# Varying an antibody Fv against a bacterial toxin

The target was a bacterial toxin, possibly a single domain of it: MPGYRITPRAKADLKNIGRYTLKIWGKQQRDIYLKNLDQRFAWLAENPCLGKHRPDIEEGYYCFPQGSHLVFYLLREDGIDIIGIPHQDMDILNYFNG

The binder began as this antibody Fv: VH: EVQLVQSGAEVKKPGESLKISCKGSGYTFTNSWIGWVRQMPGKGLEWMGIINEDDSDTRYSPSFQGQVTISADKSISTAYLQWSSLKASDTAMYYCARDTEEGELLAFWGQGTLVTVSS VL: DIQMTQSPSSLSASVGDRVTITCRASQSKRSAFNWYQQKPGKAPKLLIYATSTLQSGVPSRFSGSGSGTDFTLTISSLQPEDFATYYCQQMNFSRYTFGQGTKVEVK

The predicted pose of the binder on its target:
């Protein structure tokens, strides 16, 4: 059964998203937002071909939107690696290269 | 709203060339894939190939590699399917379909172009 | 090359019947599985994607299930507008393969 792993960068993103959503929306909405992200990770692990290939950023990168963020992942033999969760309005090239 | 409008029906003879079109509107043409699907009379759907409108990266089904040419002109938001020499067996309905902005699911379809090739 | 075997090729049914259509793929790794409906003279319409997710506007009488290489479309209570041809479709990173179709006809 395919699964997902979360890289250190993506873990930091989740922490930052959690702090921001707690501050702006409160605990209940933060919990819903983070739950939806986790559900999306699992969904992408089962359906990795449904994301958009992003060779313009780096060969092998795929993404799919969730809420106001983009979920970036790499393919593994059996599953995916979640490698970043930038906000949709960020400069994506700078996020990965900066 | 996303719309794909295909060129009109064609009646041709074997050996003639043909280029049919699929014009998109209602979306931003960035990193979008347009695919072509054949449906012969009374038969099922057959994926022919797909093209990325931004960089013209083109991928063909093995059954159609070398049989047709898929191309695009992003300046007018249009994808094309082309034959250099039609055969009677090319008689079919041809659909274009587009992916979503979110991913590569072919969710939006044109109305179809009927191509009739008869001697 | 991915192959999709859909069964049955056709079936006759009455309004109110439960209809089940199955599809078997030759492989499933890194693939997504979708269902389309097509009525005569019309373009295909996406019904279900990612095995079981209903496309917006699709009635809840349609459901999808499956795993690995075996997939099922179910119509819980057939309606008059459901007489059509149904196609399974597998996608794998810009590659797409349709099953041969199942025609659902009035009994």
């Amino acid at each position: 059964m395919p699964g997902y792993r979360i890289t250190p960068r993506a873990k930091a993103d989740l922490k930052n998203i959690g702090r921001y959503t707690l501050k702006i929306w409160g605990k209940q909405q933060r919990d819903i937002y983070l739950k939806n992200l986790d559900q999306r990770f699992a969904w992408l692990a089962e359906n990795p071909c449904l994301g958009k290939h992003r060779p313009d950023i780096e060969e092998g990168y795929y993404c799919f939107p969730q809420g106001s963020h983009l979920v970036f992942y790499l393919l593994r033999e059996d599953g995916i690696d979640i490698i970043g969760i930038p906000h949709q309005d960020m400069d994506i090239l700078n996020y990965f290269n900066g | 709203e996303v719309q794909l409008v295909q060129s009109g029906a064609e009646v041709k003879k074997p050996g003639e060339s043909l280029k049919i079109s699929c014009k998109g509107s209602g979306y931003t043409f960035t990193n979008s894939w347009i695919g072509w699907v054949r449906q012969m009379p009374g038969k099922g759907l057959e994926w022919m190939g797909i093209i990325n409108e931004d960089d013209s990266d083109t991928r063909y089904s093995p059954s159609f590699q070398g049989q047709v040419t898929i191309s695009a002109d992003k300046s007018i938001s249009t994808a094309y399917l082309q034959w250099s020499s039609l055969k009677a067996s090319d008689t079919a309905m041809y659909y274009c379909a587009r992916d979503t902005e979110e991913g590569e699911l072919l969710a939006f379809w044109g109305q179809g172009t009927l191509v009739t090739v008869s001697s | 090359d991915i192959q999709m075997t859909q069964s049955p090729s056709s079936l006759s049914a009455s309004v109110g019947d439960r209809v089940t259509i199955t599809c078997r793929a030759s492989q499933s790794k890194r693939s997504a599985f979708n269902w389309y409906q097509q009525k005569p003279g019309k373009a295909p319409k996406l019904l279900i994607y990612a095995t079981s997710t209903l496309q917006s506007g699709v009635p809840s009488r349609f459901s999808g299930s499956g795993s690995g290489t075996d997939f099922t479309l179910t119509i819980s209570s057939l309606q008059p507008e459901d007489f059509a041809t149904y196609y399974c479709q597998q996608m794998n990173f810009s590659r797409y393969t349709f099953g041969q179709g199942t025609k659902v006809e009035v009994k």

The toxin's site combined a largely hydrophobic patch (Pro48, Cys49, Leu50, Tyr62, Leu75) with a polar loop spanning Lys52 to Asp56. Initially, the light chain (LC) covered most of the patch and the heavy chain (HC) met the loop. Below, residues without an HC or LC label belong to the target, and numbering is sequential along each chain. Nothing was measured: the structures were computed, and every outcome was inferred from them.

Each variant was compared with its parent, the best design up to that point.

## HC Asp55→Thr and LC Thr53→Ile

Threonine at HC 55 with isoleucine at LC 53 came out ahead in the prediction, and both were carried forward. HC Thr55 rested against Asp56, whereas the aspartate had lacked a steady partner; removing a negative charge there plausibly eased repulsion. LC 53 only grazed Trp43 before and after. Elsewhere, HC Asn31 gained a hydrogen bond to Asp56, while CDR-H3 lost contacts with Leu50. Neither substitution was tested alone.

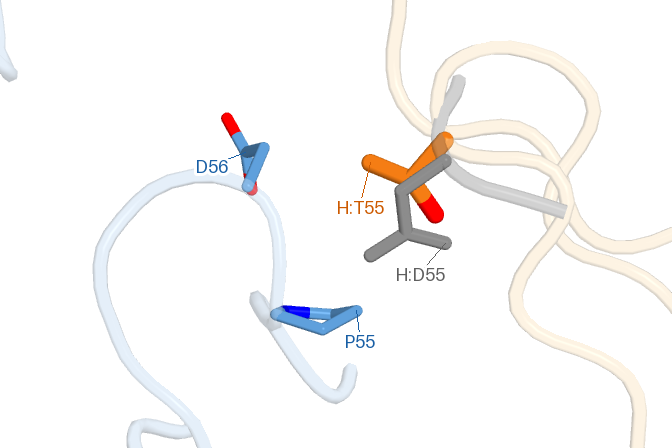
HC Asp55→Thr near Pro55 and Asp56, with the old binder laid onto the new pose (old side chain gray, new orange, target blue). Only one of the repeated predictions is pictured each time, with dashes for its possible hydrogen bonds; some don't hold up in repeat predictions, and the text doesn't count them.

## HC Asn52→Lys and HC Glu104→Pro

Lysine at HC 52 plus proline at HC 104 was predicted to be very harmful. HC Asn52 had only brushed His53 and Pro55, but HC Glu104 had lain against Lys52 and hydrogen-bonded to the His53 backbone. No reliable pose emerged. Proline may have distorted CDR-H3, or lysine may have suited the partly basic loop poorly.

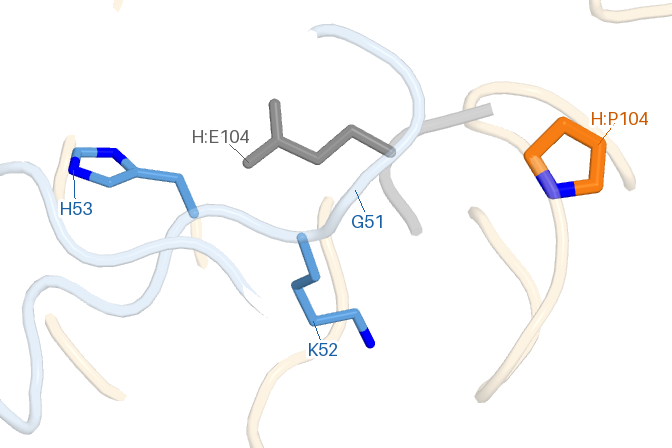
HC Glu104→Pro on the parent's pose, beside Gly51, Lys52 and His53.

## HC Trp33→Tyr and LC Phe93→Val

Tyrosine at HC 33 and valine at LC 93 were together expected to hurt badly. HC Trp33 had contacted His53 and Pro55 and bonded to the His53 backbone, while LC Phe93 had nestled among Pro48, Cys49, Tyr62 and Leu75. The variant could not be placed confidently, perhaps because both parts of the site lost cover.

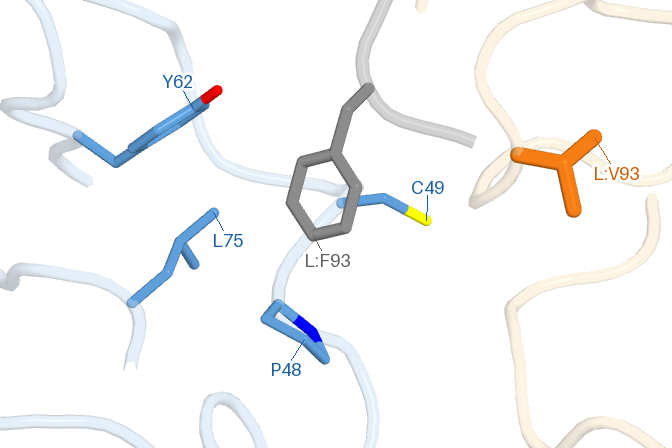
LC Phe93→Val on the parent's pose, among Pro48, Cys49, Tyr62 and Leu75.

## HC Thr55→Asn and LC Phe93→Met

With asparagine at HC 55 and methionine at LC 93, the variant came out far behind in the prediction. Packing against Asp56 dwindled to a glancing touch, and methionine merely skimmed Tyr62 where the ring had covered the patch. HC Trp33 also stopped packing against His53. Either substitution could have been responsible.

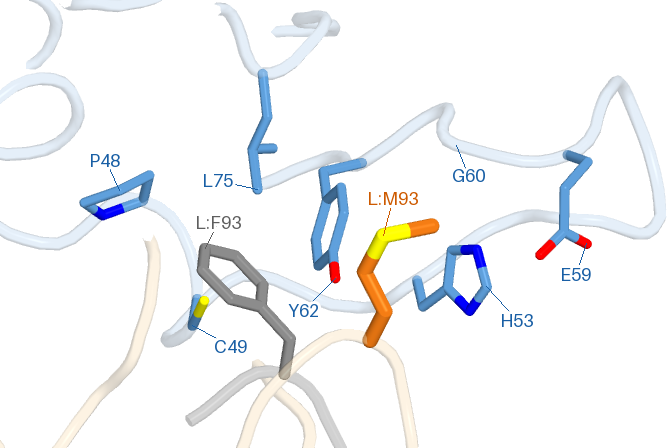
LC Phe93→Met with target residues including Pro48, Cys49, Tyr62 and Leu75.

## LC Arg30→Phe and LC Asn92→Lys

Phenylalanine at LC 30 with lysine at LC 92 was predicted to be harmful. The arginine's hydrogen bond to the Arg76 backbone gave way to ring contacts with Pro48 and Glu77, possibly a poor trade beside an acidic residue. LC 92 hardly reached Cys49 in either form, though its new charge could have mattered.

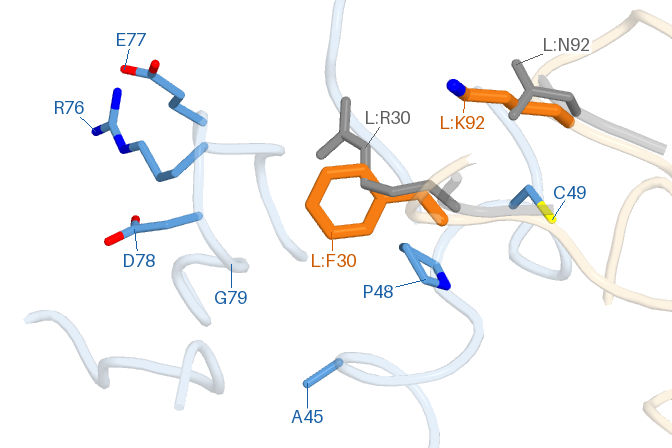
LC Arg30→Phe and LC Asn92→Lys near Pro48, Cys49, Arg76 and Glu77.

## LC Phe93→Met

Methionine at LC 93, now alone, came out behind in the prediction. It kept Leu75 but lost Pro48, Cys49 and Tyr62, suggesting that a flexible chain could not replace a broad ring. The setback was smaller than when paired with HC Thr55→Asn, so that substitution had probably added its own cost.

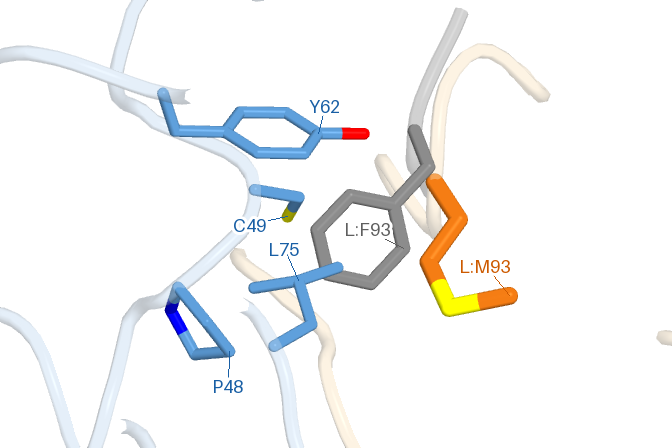
LC Phe93→Met among Pro48, Cys49, Tyr62 and Leu75.

## HC Asp99→Gly and LC Met91→Val

Glycine at HC 99 combined with valine at LC 91 was expected to hurt greatly. HC Asp99 had formed a salt bridge with Lys52, and LC Met91 had leaned on Cys49 and Leu50. Glycine offered no charge and valine less reach, but their effects could not be separated, and the pose was uncertain.

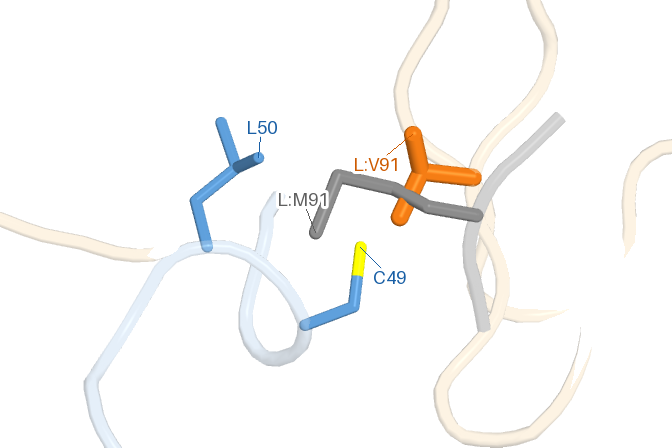
LC Met91→Val beside Cys49 and Leu50.

## HC Asn52→Tyr

Tyrosine at HC 52 was predicted to be helpful, and this variant became the parent. Where asparagine had scarcely met His53 and Pro55, tyrosine lay against Pro55 and Asp56 and hydrogen-bonded to Arg54 and Asp56. Its longer, polar-tipped ring apparently bridged a gap, outweighing the loss of HC Asn31's bond to Asp56 and the approach of HC Asp54 to that like charge.

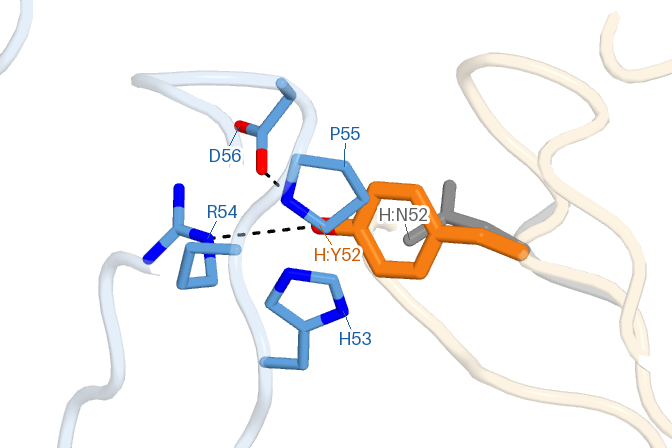
HC Asn52→Tyr with His53, Arg54, Pro55 and Asp56.

## HC Arg59→Tyr

Tyrosine at HC 59 left the variant far behind in the prediction. Arginine had supplied a hydrogen bond to His53 and a salt bridge to Glu59; tyrosine bonded to Asp81 instead. The pose shifted, costing HC Trp33 its Pro55 contact and HC Tyr52 its Arg54 bond. The charge pair had probably helped orient the heavy chain.

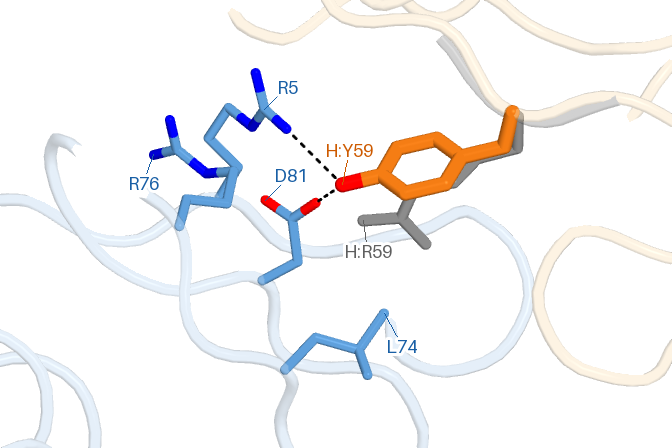
HC Arg59→Tyr near Arg5, Leu74, Arg76 and Asp81, with the old binder laid onto the new pose.

## HC Gly103→Ala and LC Ala32→Ser

Alanine at HC 103 with serine at LC 32 was predicted to be severely harmful. HC Gly103 had skirted Leu50, Gly51 and Lys52, and LC Ala32 had sat against Leu50. No dependable arrangement was found. An added methyl might have cramped CDR-H3, or a hydroxyl might have suited Leu50 poorly.

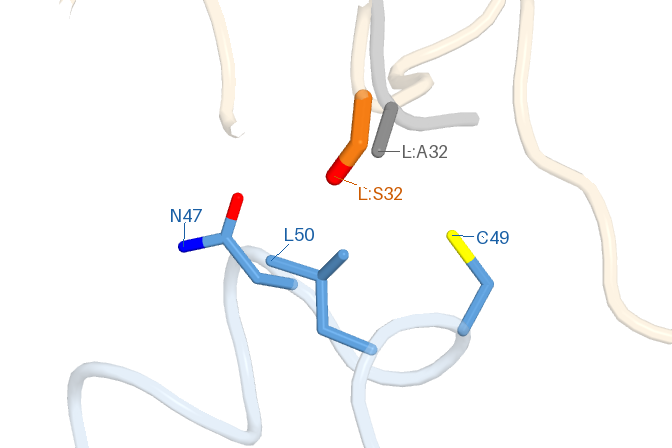
LC Ala32→Ser on the parent's pose, beside Asn47, Cys49 and Leu50.

## HC Asp99→Tyr

Replacing HC Asp99 with tyrosine was expected to hurt badly. It removed the carboxylate that had paired with Lys52, and the complex could not be modelled confidently. Lost charge was a likely cause, although added bulk may have contributed.

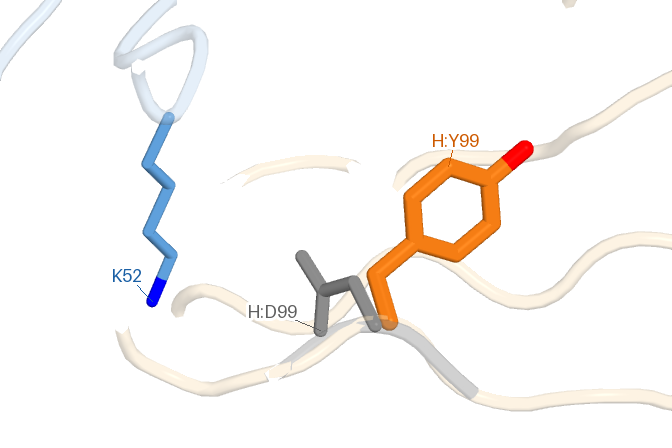
HC Asp99→Tyr beside Lys52.

## HC Tyr52→Asp

Aspartate at HC 52 came out far behind in the prediction, without a trustworthy pose. The short acid presumably could not reproduce tyrosine's contacts with Arg54, Pro55 and Asp56, and may also have repelled Asp56.

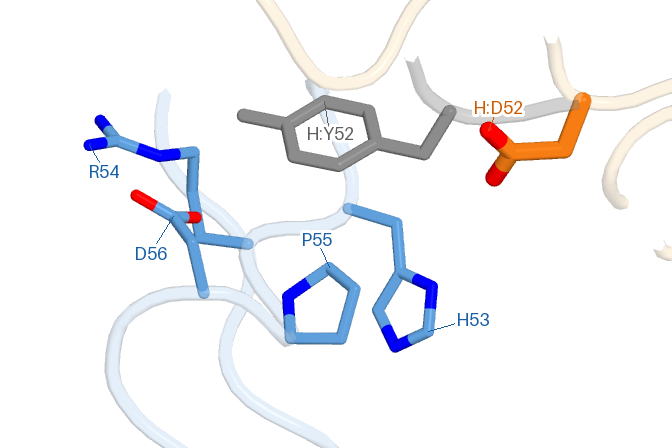
HC Tyr52→Asp with His53, Arg54, Pro55 and Asp56.

## HC Glu101→Asp

Shortening HC Glu101 to aspartate was predicted to be harmless but no improvement, so the parent stayed. A backbone hydrogen bond to Lys52 faded to a slight touch, suggesting that this bond was dispensable.

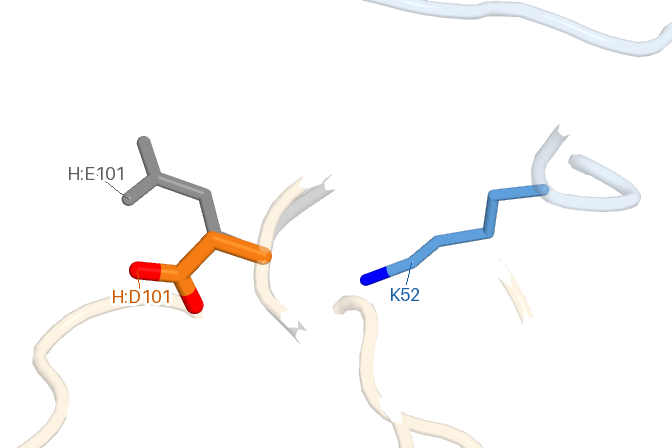
HC Glu101→Asp beside Lys52.

## HC Asp57→Ser and LC Phe93→Val

Serine at HC 57 with valine at LC 93 was expected to hurt greatly, and gave no credible pose. Serine removed a like charge near Glu59, in principle a relief, while valine removed the ring from the hydrophobic patch. Earlier results at LC 93 made valine the likelier cause, without isolating it.

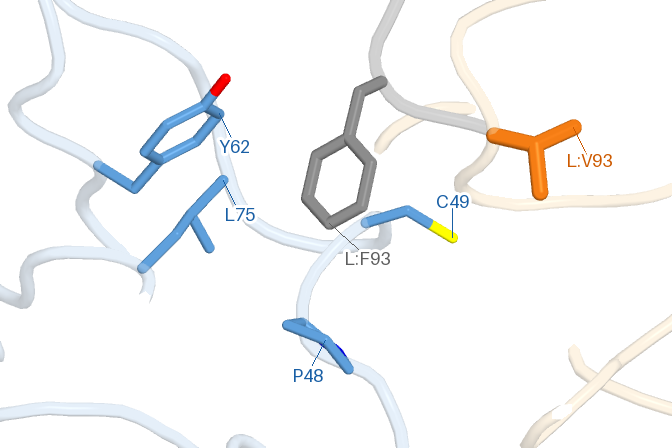
LC Phe93→Val on the parent's pose, with Pro48, Cys49, Tyr62 and Leu75.

## HC Glu101→Leu

Leucine at HC 101 was predicted to be very harmful. It lost the backbone bond to Lys52, but so had the tolerated aspartate, so the contacts did not explain the result. Negative charge or polarity may have been what mattered.

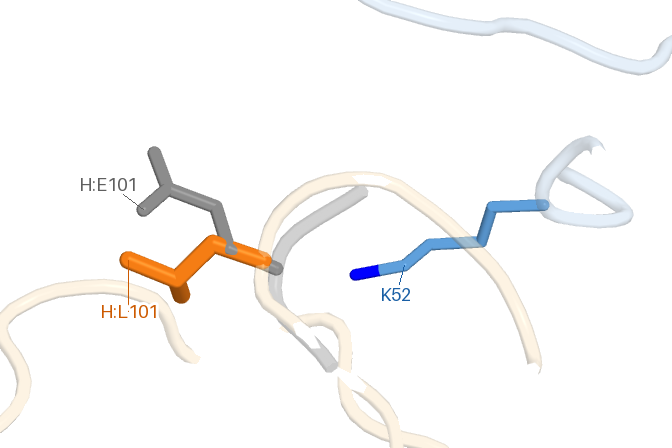
HC Glu101→Leu beside Lys52.

## LC Ala32→Leu

Enlarging LC Ala32 to leucine put the variant far behind in the prediction. Alanine's methyl had fitted against Leu50, whereas leucine yielded no convincing placement. There was probably too little room, even for a hydrophobic side chain.

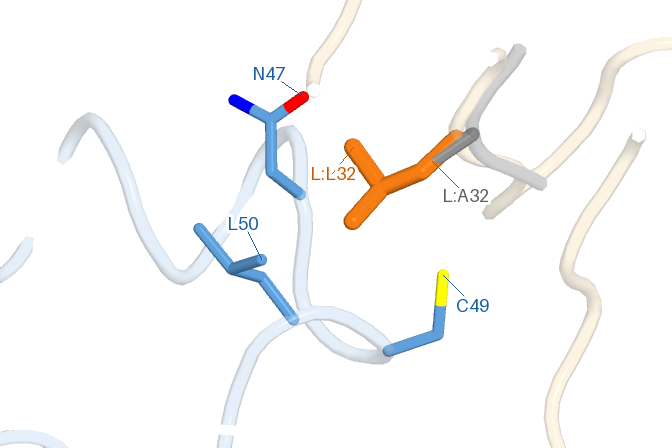
LC Ala32→Leu near Asn47, Cys49 and Leu50.

## LC Ser31→Tyr

Tyrosine at LC 31 was expected to hurt. Like serine, it only brushed Cys49, so the ring added bulk without new packing. The contacts offered no clear reason for the loss.

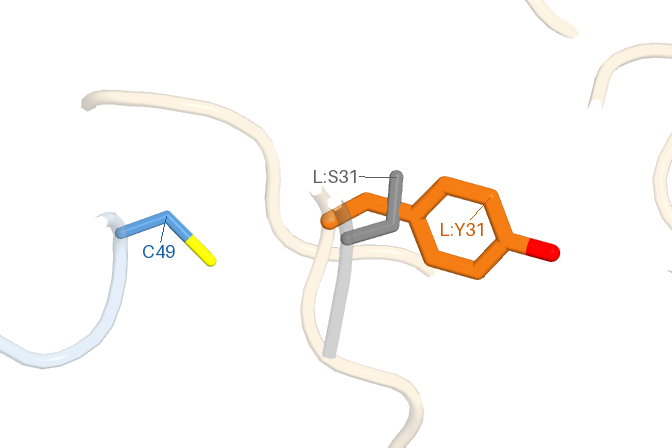
LC Ser31→Tyr beside Cys49.

## What the target wants from a binder

The best design carried HC Asn52→Tyr, HC Asp55→Thr and LC Thr53→Ile: VH: EVQLVQSGAEVKKPGESLKISCKGSGYTFTNSWIGWVRQMPGKGLEWMGIIYEDTSDTRYSPSFQGQVTISADKSISTAYLQWSSLKASDTAMYYCARDTEEGELLAFWGQGTLVTVSS VL: DIQMTQSPSSLSASVGDRVTITCRASQSKRSAFNWYQQKPGKAPKLLIYATSILQSGVPSRFSGSGSGTDFTLTISSLQPEDFATYYCQQMNFSRYTFGQGTKVEVK

It came out far ahead of the start in the prediction, with a moderately confident interface.

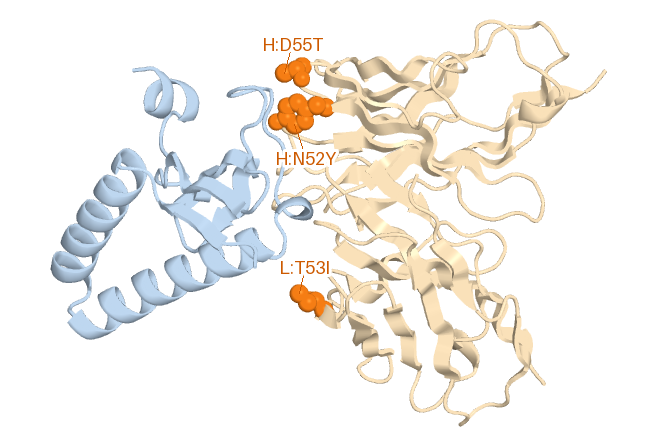
The whole final complex, target pale blue and binder pale orange, with side chains that differ from the start as orange spheres.

Along the polar loop, the predictions favored complementary charges: HC Asp99 for Lys52, HC Arg59 for Glu59, and either acid at HC 101. They preferred a hydrogen-bonding aromatic at HC 52 and, on evidence from paired substitutions only, threonine at HC 55 and tryptophan at HC 33.

On the hydrophobic patch, they favored phenylalanine's broad ring at LC 93 and a small alanine at LC 32. LC Arg30, LC Met91, HC Gly103 and HC Glu104 also seemed worth keeping, though none was changed alone.

The predictions argued against breaking salt bridges, placing more acid beside Asp56, shrinking the interface aromatics, or adding bulk at LC 31 and LC 32.